A methionine opens the chain of our target, an ImmA/IrrE family metallo-endopeptidase from Corynebacterium. Together with a second methionine and several leucines, it forms a greasy patch on a largely helical surface, with polar residues nearby.

Here is the target: MTNDDLHQLADQLGVTITTHDRGPKGWYHHHTRTISLRSDLRAANYRCTLAHELGHALAGDVPTGIAHFDQRAERAADMTAANMLISHAEYAAAEALYGAHPGAIARELGVTTHILAVWRDTYERQRT

And here is our starting nanobody: QVQLVESGGGLVQAGGSLRLSCAASGSILPFAIMGWYRQAPGKQRELVAAINLMGGTNYADSVKGRFTISRGNAKNTVYLQMNSLSVEDTAVYYCAATRLFSPDVLLPRSDVDYWGQGTQVTVSS

A model of the two together, with the target as the first chain:
């Protein structure tokens, strides 16, 4: 999905996107249906952060303050972001060009190495 | 609490048409994917059609060109228009919803968060 596709998804979901200057890369507030992205995010970081916060919005996530549940919600948002941003066909094409080199693949796909790693972990679990 | 309520099932002659509806309640935001599964007696539940929030659709090969899935204005209602029905379409049809988004509109059974009660569709020859 492109940045335009991600913004369209936010619109279809009824979620407002805004910005902030300091603190975490992004957050989602369920009660106001608002995503905020840090204004200094570039390219892959912008794309991956927006997709991650959309993962929270889709799940209807509210922070619990309990580390176990909040960490699980973060992992689920990462998995949703990975599925939004990386298709099997795109990954296969990038791997054919660069081998299994994660830095080059992530750059080709326009994602962070973290999101690529999440995607690869999910793919390997599906093989079993 | 989330509930999915199907309607529009019934008895129809082969070659006829039915329109199924599914209304979701108990969720503030629309589901990432909504769709339809069906189960004939003695068979496994199978995907029929799915639709995502971007308007992308996915159909089983057996229904392509005959069935159309659509989403209502509020995004928490899904419809299945079933045309050119045959006896092989006889099944219980289940509404399904997931919070997991897929650009390819994948709705495997393991990703379904909520199921409806099912509505019977019977096609007589």
């Amino acid at each position: 999905m492109t940045n335009d596709d991600l913004h369209q998804l936010a619109d279809q979901l009824g979620v407002t996107i805004t910005t902030h200057d300091r603190g975490p890369k992004g957050w989602y507030h369920h009660h106001t249906r608002t995503i905020s992205l840090r204004s200094d995010l570039r390219a892959a970081n912008y794309r991956c952060t927006l997709a991650h916060e959309l993962g929270h919005a889709l799940a209807g996530d509210v922070p619990t303050g309990i580390a176990h549940f909040d960490q699980r919600a973060e992992r689920a948002a990462d998995m949703t972001a990975a599925n939004m941003l990386i298709s099997h066909a795109e990954y296969a094409a990038a791997e054919a060009l660069y081998g299994a080199h994660p830095g080059a693949i992530a750059r080709e796909l326009g994602v962070t190495t973290h999101i690529l790693a999440v995607w690869r972990d999910t793919y390997e679990r599906q093989r079993t | 609490q989330v509930q999915l309520v199907e309607s529009g099932g019934g008895l129809v002659q082969a070659g006829g048409s039915l329109r199924l509806s599914c209304a979701a309640s108990g969720s503030i935001l629309p589901f990432a994917i909504m769709g339809w599964y069906r189960q004939a007696p003695g068979k496994q539940r199978e995907l029929v059609a799915a639709i995502n929030l971007m308007g992308g659709t996915n159909y089983a090969d057996s229904v392509k060109g005959r069935f159309t899935i659509s989403r209502g204005n509020a995004k928490n209602t899904v419809y299945l228009q079933m045309n050119s029905l045959s006896v092989e379409d006889t099944a219980v049809y289940y509404c399904a919803a997931t919070r997991l988004f897929s650009p390819d509109v994948l709705l495997p059974r393991s990703d379904v968060d909520y199921w409806g009660q099912g509505t019977q569709v019977t096609v007589s020859s």

We number each chain sequentially, without an antibody scheme. Every structure and outcome here is a computed prediction, untested by experiment.

At the outset, the binder's CDR1 loop lies by the target's Leu13, His30 and Arg33. CDR2 covers the helix carrying Leu9, and CDR3 reaches the two methionines, Met1 and Met84.

## Candidate 1

We begin in CDR2 with p.Leu53Thr and p.Met54Ala. The binder's Leu53 rests on the target's Leu9 and Leu13, while its Met54 lies along Asp5, Gln8 and Leu9. Compared with the starting design, this candidate shows a large loss of predicted affinity. It finds no reliable pose, plausibly because both swaps remove hydrophobic bulk that covers the helix.

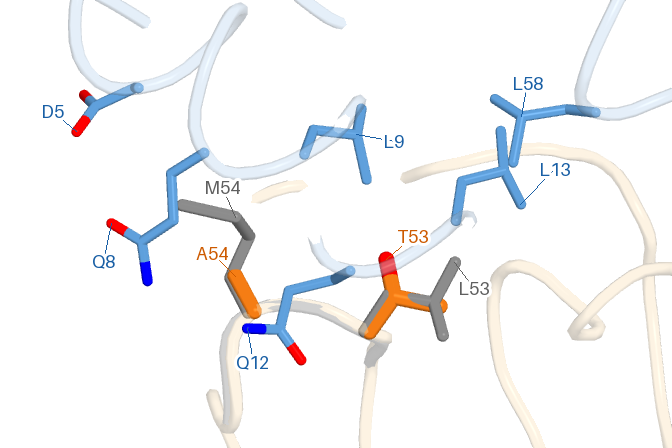
The swaps p.Leu53Thr and p.Met54Ala are laid onto the earlier pose, with old side chains gray, new ones orange, and target residues, including Leu9 and Leu13, blue. Only one of the repeated predictions is pictured each time, with dashes for its possible hydrogen bonds; the text follows the consensus of the predictions, so the two can differ.

## Candidate 2

The same pair over the target's Leu9 now receives p.Leu53Ser and p.Met54Ile. Predicted binding deteriorates versus the starting design. The binder shifts, leaving Ser53 grazing the target's Leu58 and Ile54 against its Gln12. CDR3 picks up the target's Met79, Asn83 and Gln126, but the binder's Leu29 loses Leu13, His30 and Arg33. Apparently the new contacts do not repay the old.

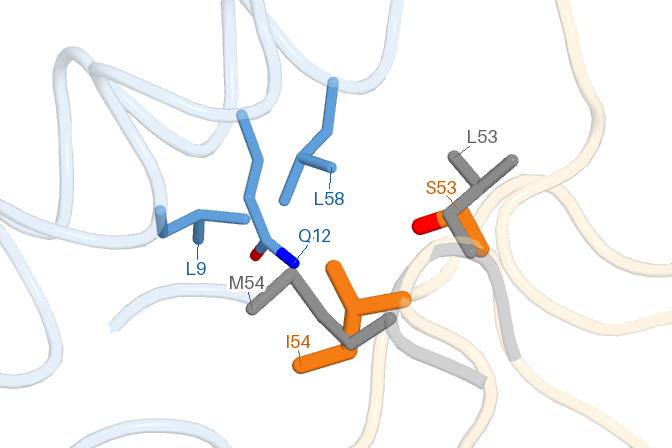
With the old binder laid onto the new pose, p.Leu53Ser and p.Met54Ile appear beside the target's Leu9, Gln12 and Leu58.

## Candidate 3

In CDR3, we meet p.Leu100Asn and p.Phe101Arg. The leucine only brushes the target's Thr80, whereas the phenylalanine nestles among Met1, Leu9, Leu58 and Met84. These swaps make the nanobody a far poorer predicted binder, with no dependable placement. Putting a charge among greasy residues is a likely cost, though we cannot separate the two changes.

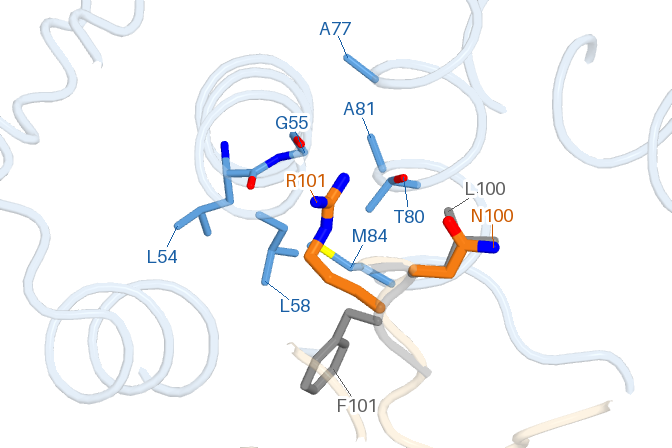
Laid onto the earlier pose, p.Leu100Asn and p.Phe101Arg appear with the target's Leu58, Thr80 and Met84.

## Candidate 4

Next, p.Asn52Leu changes a CDR2 residue that has no steady contact with the target. We expect this to leave the nanobody binding less tightly. The pose becomes uncertain, and the contacts do not explain why.

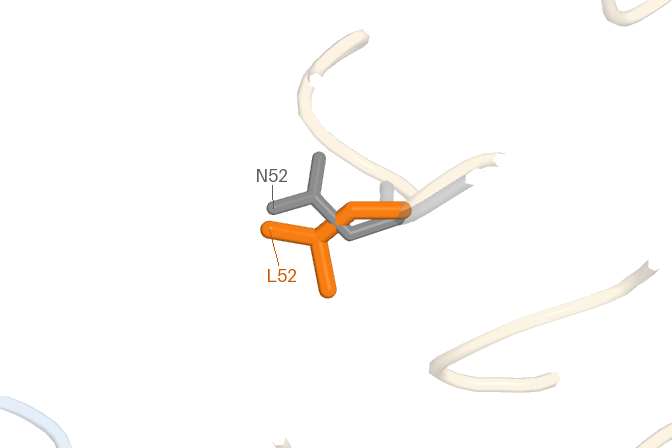
The swap p.Asn52Leu is shown with no target residue close enough to draw.

## Candidate 5

Now take p.Met54Arg alone, replacing the methionine along the target's Asp5, Gln8 and Leu9. Against the starting design, we see a loss of computed affinity. No convincing pose emerges. Arginine could pair with Asp5, but perhaps covers Leu9 less well.

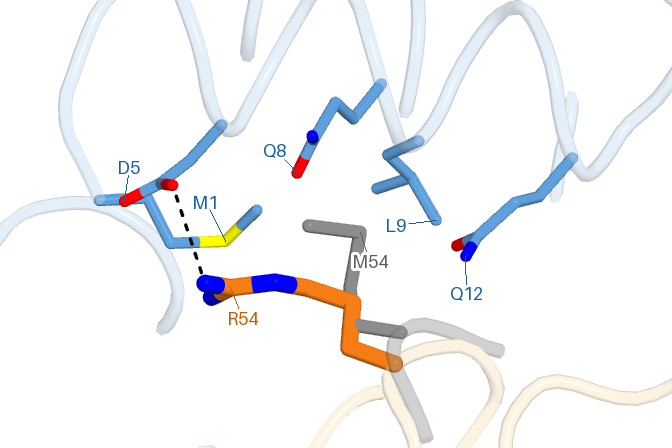
Here p.Met54Arg appears with the target's Asp5, Gln8 and Leu9.

## Candidate 6

In CDR1, p.Pro30Phe replaces a proline that leans on the target's Leu13. Modelled binding deteriorates sharply, and the binder cannot be placed with confidence. Phenylalanine may be too bulky, or the loop may need proline's stiffness.

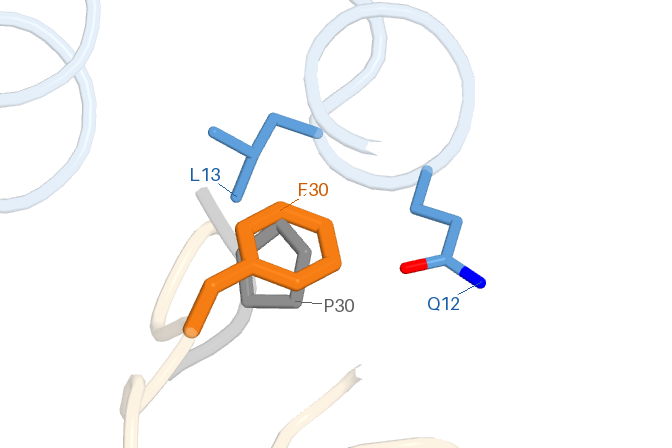
We see p.Pro30Phe beside the target's Gln12 and Leu13.

## Candidate 7

With p.Leu53Val, the side chain touching the target's Leu9 and Leu13 loses one carbon. This makes the nanobody a much poorer predicted binder, without a settled pose. Valine is still hydrophobic, but is shorter and branches nearer the backbone, so reach and shape probably matter here.

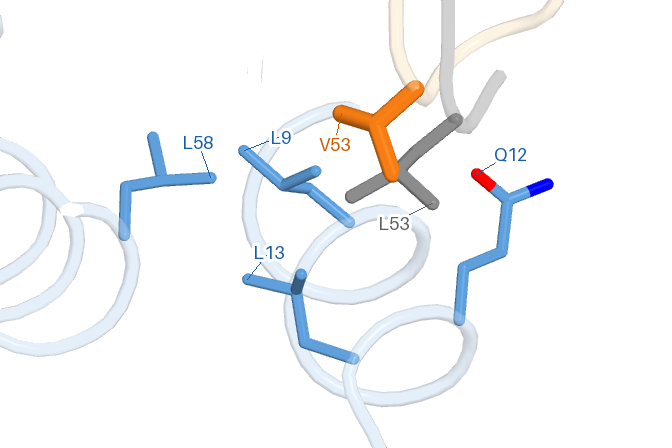
The swap p.Leu53Val is drawn with the target's Leu9, Leu13 and Leu58.

## Candidate 8

Here p.Leu53Ala joins p.Phe101Ile. Both old residues touch the target's Leu9, and the phenylalanine also reaches Met1, Leu58 and Met84. The pair is expected to leave the nanobody binding far less tightly. Its placement is unresolved, perhaps because two smaller side chains leave the greasy patch poorly covered.

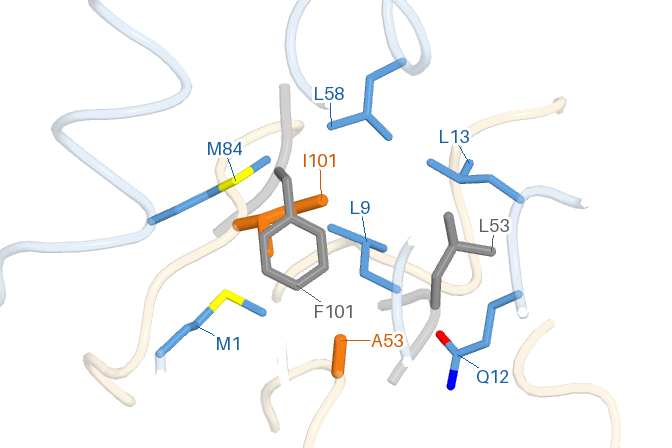
Both p.Leu53Ala and p.Phe101Ile appear with the target's Met1, Leu9, Leu13 and Met84.

## Candidate 9

Farther along CDR3, p.Pro103Thr replaces a proline resting on the target's Met1 and Met84. Compared with the starting design, this candidate shows a gain in predicted affinity and becomes the best design so far.

Thr103 sits against the target's Met84 and Ser87, and its backbone hydrogen-bonds to that of Asn83. Unlike proline, threonine has a backbone NH and more conformational freedom, either of which may allow this pairing. The binder's Ala32, Ser102 and Asp104 also gain contacts with the target's Leu58, Asn83 and Ser87, respectively. Meanwhile its Leu29 lets go of Leu13 and Arg33, and its Lys75 loses a hydrogen bond to Gln12.

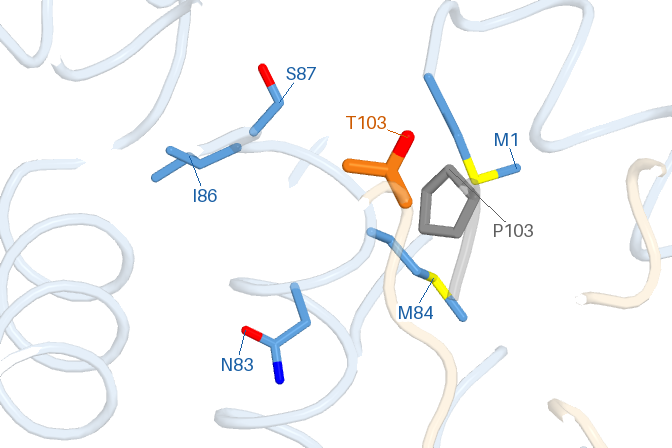
Here p.Pro103Thr is shown with the target's Asn83, Met84 and Ser87.

## Candidate 10

Keeping Thr103, we add p.Leu53Tyr and p.Leu106Ile. The first leucine contacts the target's Leu9, and the second hardly reaches Gln126. Predicted binding falls steeply versus the best design so far, with no trustworthy pose. Tyrosine may overfill a space suited to leucine, although the other swap could contribute.

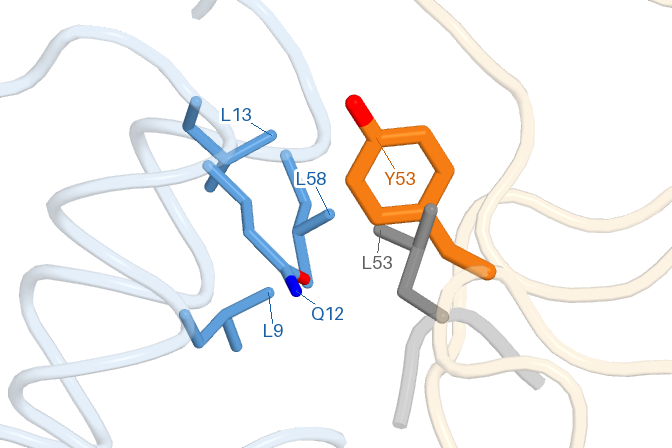
We see p.Leu53Tyr near the target's Leu9, Leu13 and Leu58.

## Candidate 11

Next come p.Gly56Ser and p.Thr103Arg. The glycine has no steady partner, while the threonine meets the target's Asn83, Met84 and Ser87. Together the swaps make a poorer predicted binder. Ser56 still lacks a partner. Arg103 touches both target methionines, hydrogen-bonds to the Leu85 backbone and forms a salt bridge with Glu90. However, the Asn83 backbone bond disappears, as does the contact between the binder's Arg99 and the target's Ala59, and those losses may outweigh the gains.

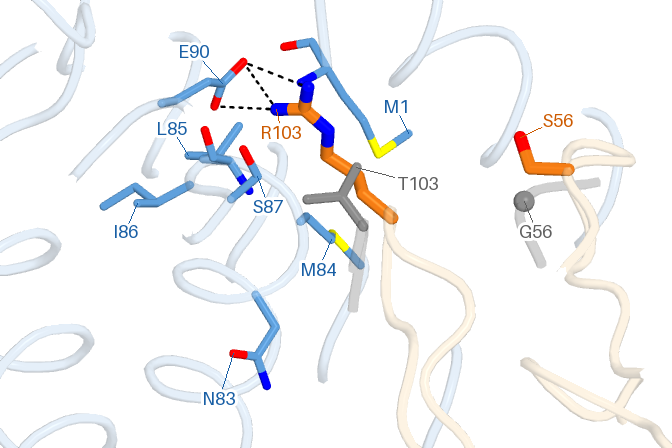
The swaps p.Gly56Ser and p.Thr103Arg appear with the target's Asn83, Met84, Leu85 and Glu90.

## Candidate 12

Now consider p.Leu100Thr with p.Phe101Gln. The leucine skims the target's Ala76 and Thr80, and the phenylalanine presses on Met1 and Met84. We expect these swaps to leave the nanobody binding much less tightly. No clear pose remains. Losing the aromatic ring is a plausible cause, but it never changes alone.

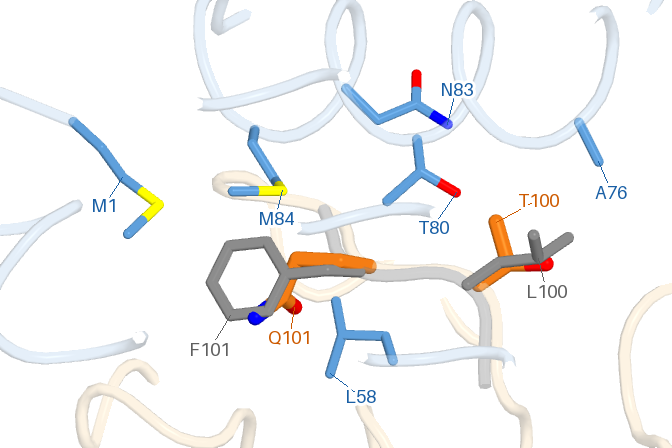
Here p.Leu100Thr and p.Phe101Gln are drawn with the target's Met1, Thr80 and Met84.

## Candidate 13

This candidate carries p.Leu29Thr and p.Asp113Ala. The CDR1 leucine lies against the target's His30, and the CDR3 aspartate has no lasting target contact. Compared with the best design so far, it gains computed affinity, so both swaps carry forward. Thr29 now meets the target's Leu58, while Ala113 remains without a steady contact. The smaller threonine may seat CDR1 better, but removing the aspartate's charge could also matter.

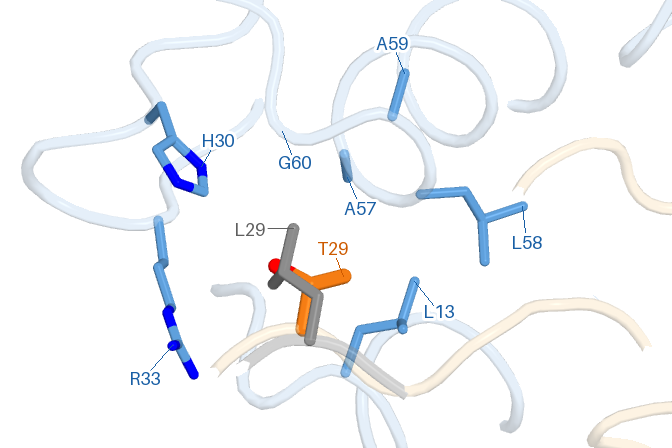
The swap p.Leu29Thr appears with the target's His30, Ala57 and Leu58.

## Candidate 14

With p.Thr103Gln, we replace only the threonine that engages the target's Asn83, Met84 and Ser87. Modelled binding deteriorates. Gln103 keeps the Asn83 backbone bond, adds a hydrogen bond to the Met84 backbone and touches Ile86 and Ser87, but no longer nestles against Met84. That suggests threonine's compact fit matters beyond the backbone bond.

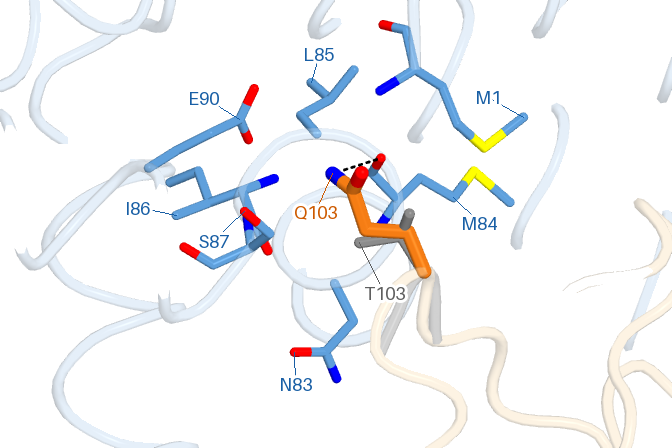
We see p.Thr103Gln beside the target's Asn83, Met84, Ile86 and Ser87.

## Candidate 15

Here p.Thr29Leu accompanies p.Met54Arg. The threonine touches the target's Leu58, and the methionine spans Met1, Asp5, Gln8 and Leu9. Relative to the best design so far, the pair makes a poorer predicted binder. Leu29 only grazes the target. Arg54 forms a salt bridge with Asp5 and a hydrogen bond to Gln8 but loses Leu9, while the binder's Thr103 trades its packing for a hydrogen bond to the Met84 backbone. The polar gains seem not to cover the lost packing.

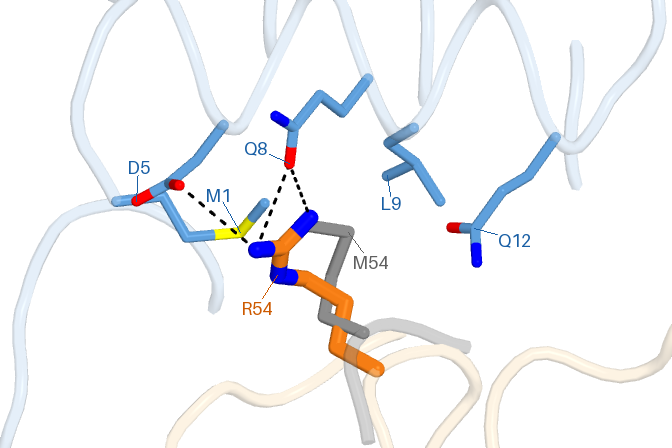
The swap p.Met54Arg is shown with the target's Met1, Asp5, Gln8 and Leu9.

## Candidate 16

Next, p.Met54Asn and p.Thr103Trp alter the residues over the target's Leu9 and Met84, respectively. They are predicted to leave the nanobody binding far less tightly, with no credible pose. Asparagine may be too short and polar, tryptophan too large, or both.

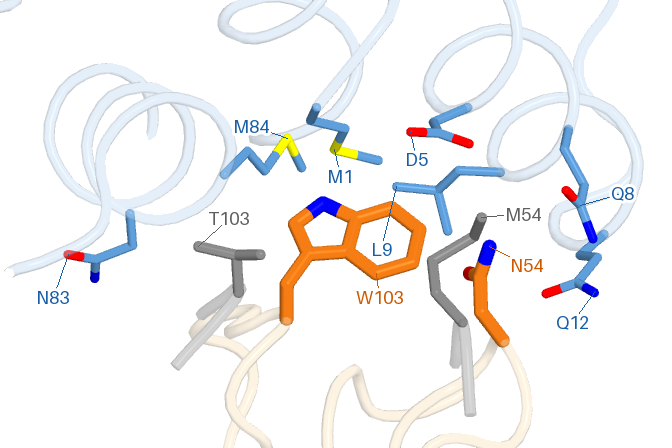
Both p.Met54Asn and p.Thr103Trp appear with the target's Asp5, Leu9, Asn83 and Met84.

## Candidate 17

Now p.Ile28Val and p.Ser102Met change residues that just brush the target's Arg33 and Asn83, respectively. Compared with the best design so far, the candidate shows a large loss of predicted affinity. Val28 still brushes Arg33, and Met102 settles against Asn83, so the contacts do not explain the drop.

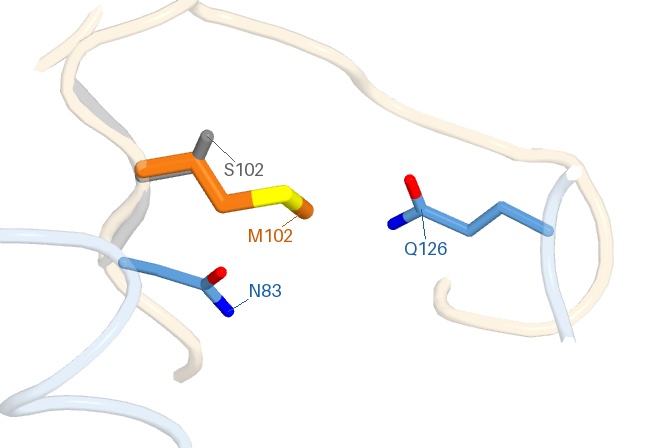
Here p.Ser102Met is drawn with the target's Asn83 and Gln126.

## Candidate 18

The same two residues, lightly touching the target's Arg33 and Asn83, receive p.Ile28Asp and p.Ser102Asp. Predicted binding improves over the best design so far, and we keep both. Asp28 forms a salt bridge and a backbone hydrogen bond with the target's Arg33, plus a hydrogen bond to His30. Asp102 rests against Asn83. Charge pairing with Arg33 is an appealing explanation, though neither swap is tested alone.

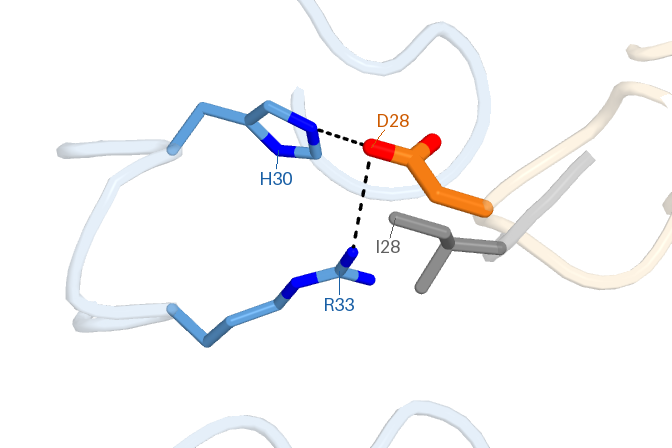
We see p.Ile28Asp with the target's His30 and Arg33.

## What the target asks for

Candidate 18 is the best overall, and is predicted to bind far better than the start. It carries p.Ile28Asp, p.Leu29Thr, p.Ser102Asp, p.Pro103Thr and p.Asp113Ala.

Here is its sequence: QVQLVESGGGLVQAGGSLRLSCAASGSDTPFAIMGWYRQAPGKQRELVAAINLMGGTNYADSVKGRFTISRGNAKNTVYLQMNSLSVEDTAVYYCAATRLFDTDVLLPRSDVAYWGQGTQVTVSS

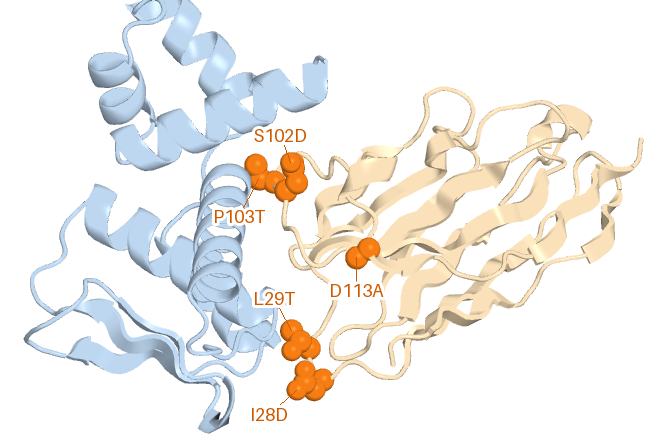
The final complex shows the target in pale blue and the binder in pale orange, with side chains that differ from the start as orange spheres.

The predictions favor a closely fitted hydrophobic center: the binder's Leu53 and Met54 over the target's Leu9, its Pro30 on Leu13, and its aromatic Phe101 against Met1 and Met84.

Around that center, they favor small polar side chains. The clearest case is the binder's Thr103, which pairs backbones with the target's Asn83 while fitting against Met84. Beside it, the binder's Asp104 hydrogen-bonds to the target's His88. On the evidence of paired swaps, the predictions also favor an acidic Asp28 facing the target's Arg33 and His30, Thr29 on its Leu58, and Asp102 by its Asn83.

They disfavor shrinking, enlarging or charging the central hydrophobic residues, and placing long side chains at binder position 103. On this target, a new salt bridge looks most promising at the edge of the site, where it costs no central packing.